Mutations in a minibinder against the transcriptional repressor NrdR

Target, NrdR from Brucella melitensis biotype 2: MRCPYCQSEDTQVKDSRPAEDGAVIRRRRVCSVCGGRFTTFERVQLRDLMVVKKSGRRVPFDRDKLTRSIEVALRKRDVDSERVERAISGIVRQLESAGEAEVTSDEIGRLAMDALKGIDDIAYIRFASVYRNFSKAVDFHNVIDELTVSETGDNLET

Starting binder: MTKEEKFEEYVKLAKELALEFVKENPDGNDPGEHSKAITKKDGDRHYKAIVIPADDPDYYEFFVIAYAEDPFDGPEAEDFLLKKQ

Modelled complex:
């Protein structure tokens, strides 16, 4: 593993332990050249998941891109970042467990909207407006109705 | 025009339309009834804006996003509050 501080490849694992309920191996590493300490995370990659864009172009799935798209929807919203991280991990787990080699951008968008229903109503509406091409008042009615159905199970907690 | 200049131009135009909507709906408090979407496509870029009632009853939320193929890949975004009159 290349040191992120001095670029030397002379680094050593000092500690390895499970994280995220056994889904990840967390490794603490030390650079022999500069003494820098850093942490790496190892996850299973069952296969290369490809995203099929609306143009027909295929690109590898990128967790960081999904994270950034959700963060855009949550701009200036007061939401617990750990809750957001768990939601992203849940989406990724669903995509990996489905066993398909390809997924559409629209399918990823549906999973993201499902996650946002439980997090923030404004962010859900923002995200849905992008993925459903909102243009009319009925589109907003439909999204609000979906939030009401989702909240039936949550009314006891808020 | 640069990508950033085109986004700024869209934000300005969409804000003017959003302010007109707010003036027409000065007491709007129902996101199902008092919301507006504004969309534009310019070449391969998508521009979208929404106006919805904010949590603060004196305001609307105005959110703008622009992206090329999908919002995962380097979108531009702005958001701010529009005061009810």

Every structure and effect described here comes from computational prediction, not from measurement.

Variant 1. P53I weakens predicted binding relative to the starting design, the initial reference. The binder's Pro53 lies in a loop and only grazes NrdR's Ile122, yet with isoleucine the complex cannot be modelled reliably. So slight a contact explains little, but proline's rigid ring may help shape the loop. Pro53 is retained.

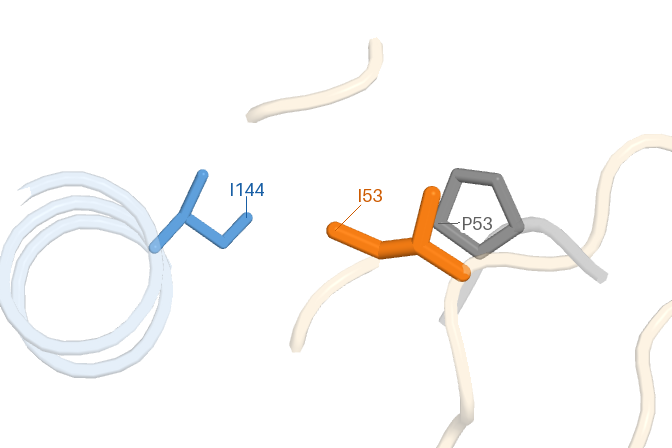
P53I near NrdR's Ile144, with the old side chain in gray, the new one in orange and target residues in blue. Each close-up shows one of several predicted models, with close polar atoms joined by dashes; the text goes by what most predictions agree on, which may be fewer bonds.

Variant 2. With F72H + A77E, predicted affinity is lower. The binder's loop residue Phe72 nestles against NrdR's Leu66, Ser69, Ile108 and Tyr131. Histidine hydrogen-bonds to Tyr131 but gives up Leu66 and Ile108, while Glu77, in the binder's fourth strand, adds a salt bridge to the target's Arg75. The new polar contacts probably fail to repay the lost hydrophobic packing, and neither mutation is kept.

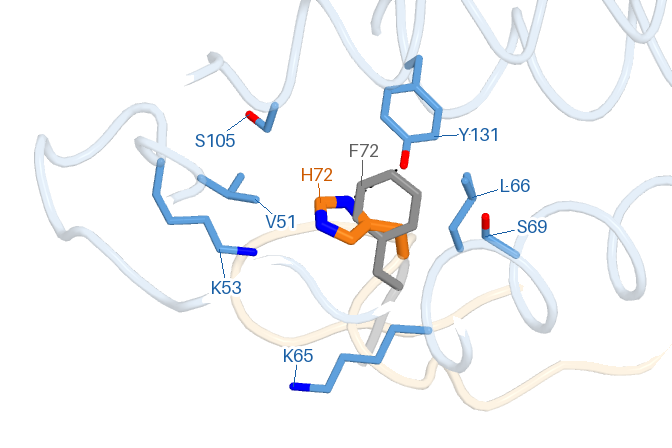
F72H among target residues including Lys65, Leu66, Ser69 and Tyr131.

Variant 3. K36R + D73A is predicted to be deleterious. In the binder's first strand, Lys36 brushes NrdR's Phe140, whereas arginine finds no lasting partner. Binder loop position 73 skims the target's Lys65 as either aspartate or alanine. The binder shifts, and its Lys48 loses a hydrogen bond to the backbone of NrdR's Val130. Removing an acid near a lysine may contribute, but the contacts single out neither mutation. The reference stands.

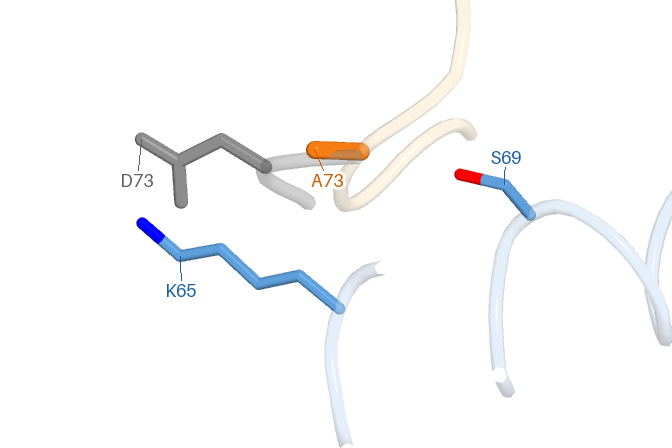
D73A beside Lys65 and Ser69 of the target.

Variant 4. The modelled interaction gets stronger with G28A + P31I, and this variant becomes the reference. Both positions lie in a binder loop. Pro31 rests on NrdR's Ile144, and isoleucine reaches Ile125 as well, although the binder's Ile52 loses its own contact with Ile125. Position 28 has no persistent contact as glycine or alanine. This variant alone cannot show which mutation supplies the gain.

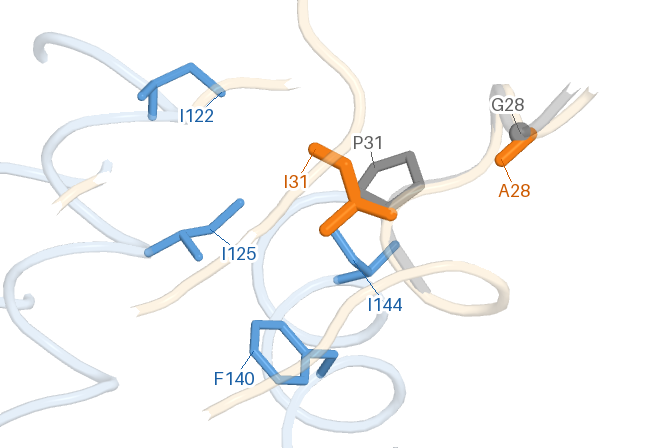
P31I and G28A, with the target's Ile122, Ile125, Phe140 and Ile144.

Variant 5. Predicted binding is much weaker with E33K + D73K, so both are discarded. In the reference, the binder's Asp73 forms salt bridges with NrdR's Lys53 and Lys65. Lysine forfeits both and brings a positive charge close to the target's Arg57. At binder loop position 33, a glancing contact with NrdR's His141 disappears, and the shifted binder also loses packing against Phe140 and Ile144. Charge repulsion at position 73 is a plausible cause, though it is not tested alone.

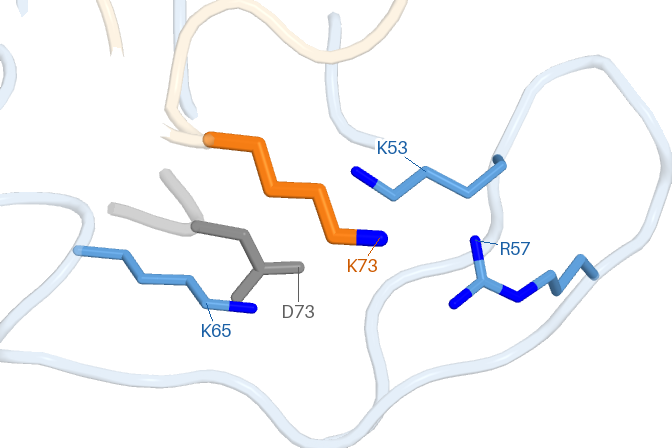
D73K with the target's Lys53, Arg57 and Lys65.

Variant 6. The reversion I31P raises predicted affinity. The restored proline makes no persistent contact, surrendering isoleucine's hold on NrdR's Ile125 and Ile144. The binder resettles, however, with its strand residue Ile52 against the target's Ile125 and Arg126, and its Phe63 reaching Val130, while contacts with Phe140 recede. This new reference differs from the start only by G28A, which therefore accounts for the net gain. Contacts do not explain alanine's benefit, but it may restrain a loop that glycine leaves flexible.

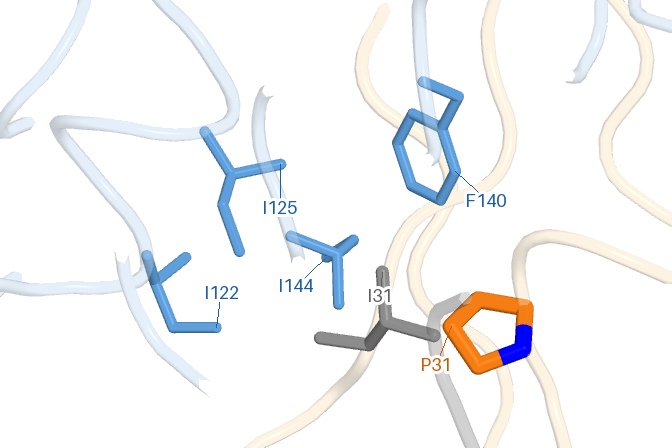
I31P with Ile122, Ile125, Phe140 and Ile144 of the target.

Variant 7. F63D + P75Q is predicted to be severely damaging and is rejected. Phe63, in the binder's third strand, lies against NrdR's Val72, Arg126 and Val130. The binder's loop residue Pro75 rests on the target's Arg68 and Val72 and makes a backbone hydrogen bond to Arg68. The variant yields no dependable binding arrangement. Burying a carboxylate between valines is likely to be costly even with an arginine nearby, and losing the proline may add to the harm.

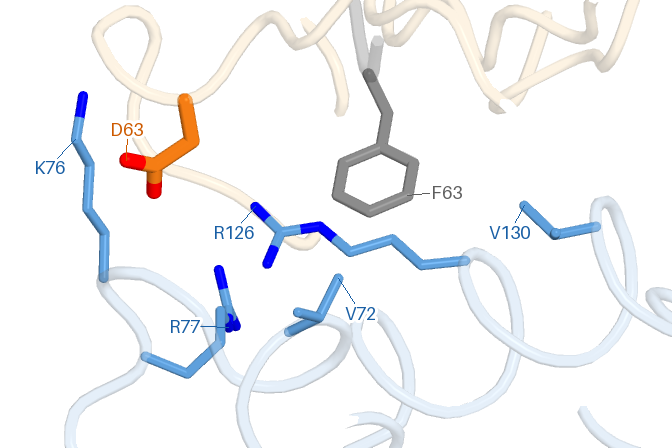
F63D laid onto the earlier design's pose, with the target's Val72, Lys76, Arg77, Arg126 and Val130.

Variant 8. Predicted affinity is far lower for G32A + E69D. The binder's loop residue Glu69 lies along NrdR's Lys53, hydrogen-bonds to Ser55 and pairs with Arg57. Aspartate, one methylene shorter, only grazes Arg57. Ala32, in another binder loop, gains contacts with the target's His141 and Ile144 that glycine lacks, but the binder moves and its Ile52, Phe63 and Phe72 each lose a packing partner. The added contacts apparently cannot offset these losses, and the reference is unchanged.

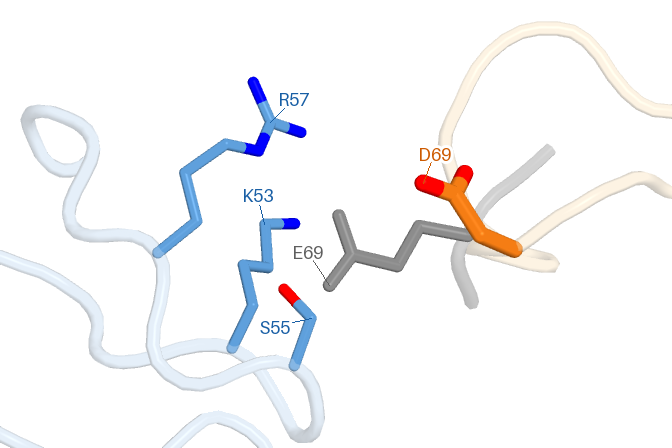
E69D beside the target's Lys53, Ser55 and Arg57.

Variant 9. D79W on its own makes the modelled interaction much weaker. Asp79, in the binder's fourth strand, forms salt bridges with NrdR's Arg75 and Lys76. Tryptophan still leans on Lys76 but cannot pair with either charge. Although the displaced binder picks up contacts with the target's Phe140, this basic patch appears to need a carboxylate more than a large hydrophobic surface. Asp79 stays.

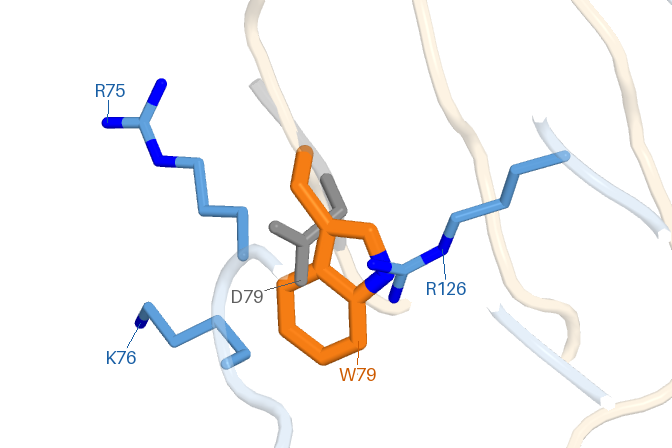
D79W with Arg75, Lys76 and Arg126 of the target.

Variant 10. E69D + E78Y is predicted to be strongly deleterious. This time the binder's Asp69 keeps the salt bridge to NrdR's Arg57, but again misses Lys53 and Ser55. In the binder's fourth strand, Glu78 pairs with the target's Arg75, whereas tyrosine finds no stable partner, and the binder shifts. Both Asp69 variants suggest that glutamate's reach matters, although each carries a second mutation. Both glutamates are retained.

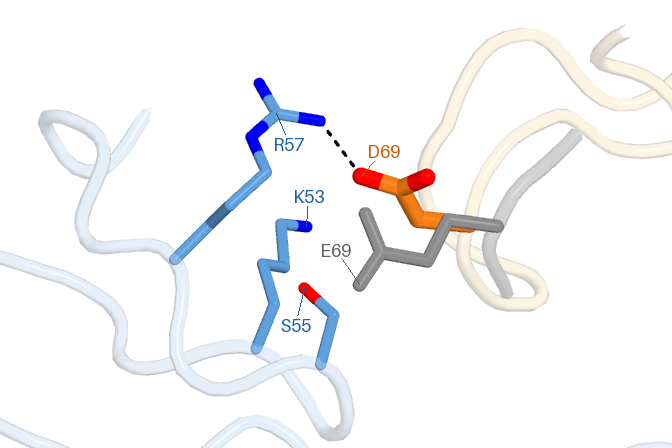
E69D and the neighboring target residues Lys53, Ser55 and Arg57.

Variant 11. E33S is predicted to be neutral, and the reference keeps its glutamate. Neither residue at this binder loop position holds a steady contact with NrdR, although the binder's placement changes. An acid here seems dispensable, which fits the inference that position 73 drives the loss in variant 5.

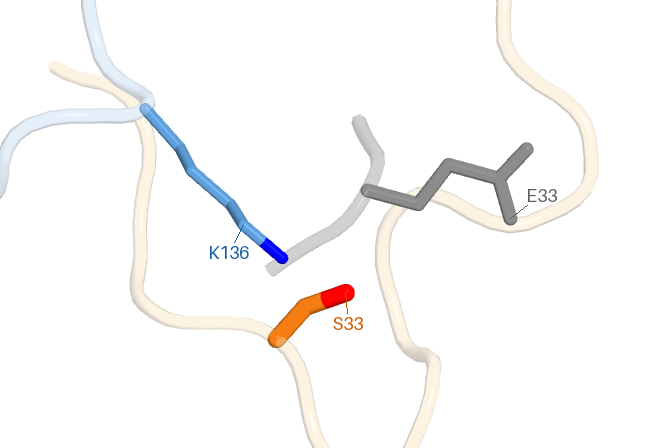
E33S near the target's Lys136, with the old binder laid onto the new pose.

Variant 12. F72I + A77Y sharply lowers predicted affinity. In the reference, the binder's Phe72 fills a pocket lined by NrdR's Leu66, Ser69, Ile108, Gly109, Phe127 and Tyr131, of which isoleucine reaches only Leu66 and Ile108. The binder's Tyr77 lies more fully against the target's Val72 and Arg75 than alanine does, but the complex rearranges and binder residues Asp73 and Glu78 each lose a salt bridge. Together with variant 2, this suggests that the pocket prefers a large nonpolar ring, though position 77 changes in both. Neither mutation is carried forward.

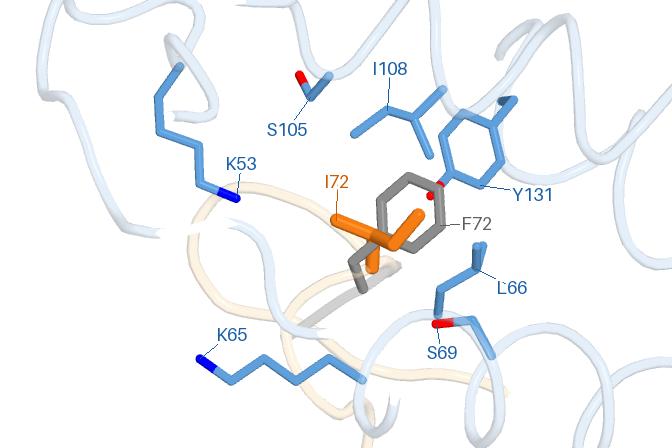
F72I among target residues including Leu66, Ser69, Ile108 and Tyr131.

Variant 13. Predicted binding is stronger with S35Q + A37Q, which gives a new reference. The binder's Ser35, in a loop, and Ala37, in the first strand, have no lasting contacts beforehand. As the binder repositions, Gln35 hydrogen-bonds to NrdR's Ser129 and Gln37 to the backbone of the same residue. The longer side chains presumably carry their amides across a gap that serine and alanine cannot span.

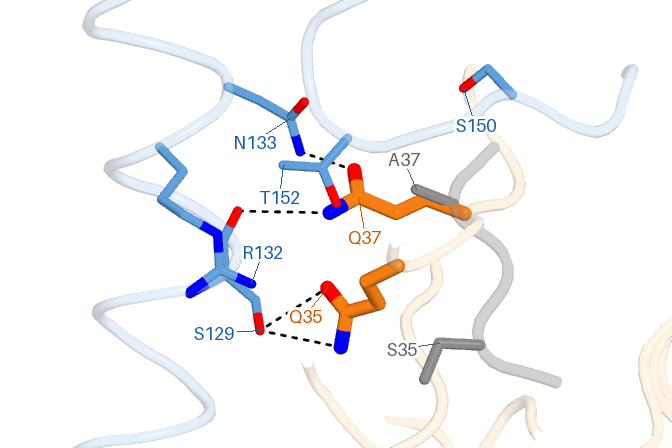
S35Q and A37Q near the target's Ser129, Arg132 and Asn133, with the old binder laid onto the new pose.

Variant 14. The reversion Q35S weakens the modelled interaction. Serine loses the hydrogen bond to NrdR's Ser129 and merely brushes Phe140 and Thr152, while the binder's Pro31 slips off the target's Ile125. Because Gln37 is still present, this comparison shows that Gln35 makes a contribution of its own, probably through its reach to Ser129. Gln35 is kept.

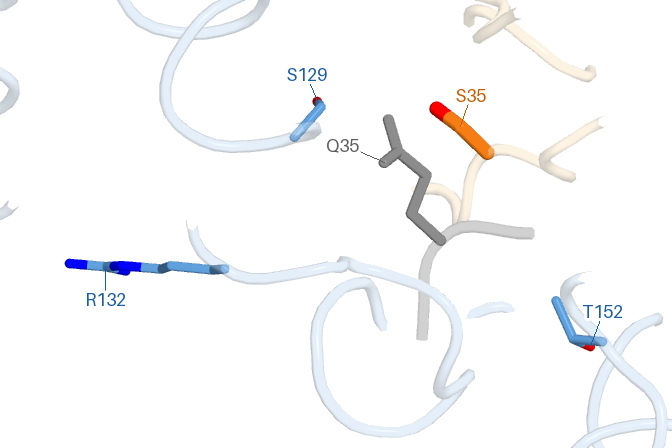
Q35S with the target's Ser129, Arg132 and Thr152.

Variant 15. P31I is predicted to be damaging in this background. The binder's Pro31 now rests on NrdR's Ile125, whereas isoleucine makes no persistent contact. The binder moves, its Leu17 leaves the target's Leu147, and its Gln37 loses the backbone hydrogen bond to Ser129. As in variant 6, proline is preferred, perhaps because its constrained backbone helps seat the rest of the binder. The reference stands.

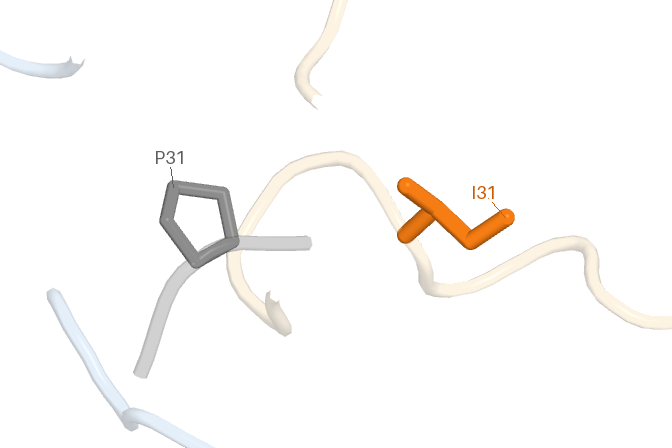
P31I, with the old binder laid onto the new pose and no target residue close enough to be drawn.

The best design is variant 13, which carries G28A + S35Q + A37Q relative to the start. Its interface is modelled with confidence, and its predicted binding is far stronger than the starting binder's.

Final binder: MTKEEKFEEYVKLAKELALEFVKENPDANDPGEHQKQITKKDGDRHYKAIVIPADDPDYYEFFVIAYAEDPFDGPEAEDFLLKKQ

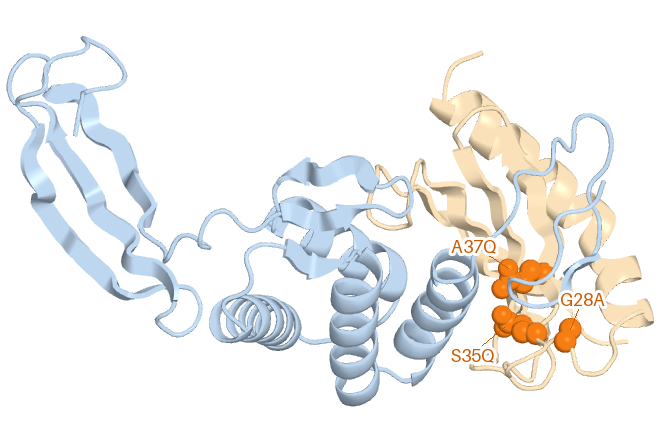
The final complex, with the target in pale blue, the binder in pale orange and side chains that differ from the start as orange spheres.

Against NrdR, the predictions favor a hydrophobic center flanked by acids. The binder's Phe72 supplies a large nonpolar ring for the target's pocket around Leu66, Ile108 and Phe127, and its Phe63 covers Arg126 and Val130. Binder residues Ile50, Ile52, Ile65 and Tyr67 extend this packing over the target's Ile125 to Val130, while Tyr10, Leu13 and Leu17 meet its Leu147, though none of these seven is varied.

Around that center, the predictions favor the binder's Glu69 and Asp73 facing NrdR's Lys53, Arg57 and Lys65, and its Glu78 and Asp79 facing Arg75 and Lys76. Only Asp79 among these is tested alone. They also favor glutamine at binder position 35, alongside Gln37, to reach the target's Ser129, and the less flexible loop residues Ala28, Pro31 and Pro53. Binder position 33 tolerates serine.

The predictions argue against removing, shortening or reversing the contacting acids, and against smaller or polar replacements for the two phenylalanines. An added local contact is a poor guide on its own, since several variants gain one while predicted affinity falls.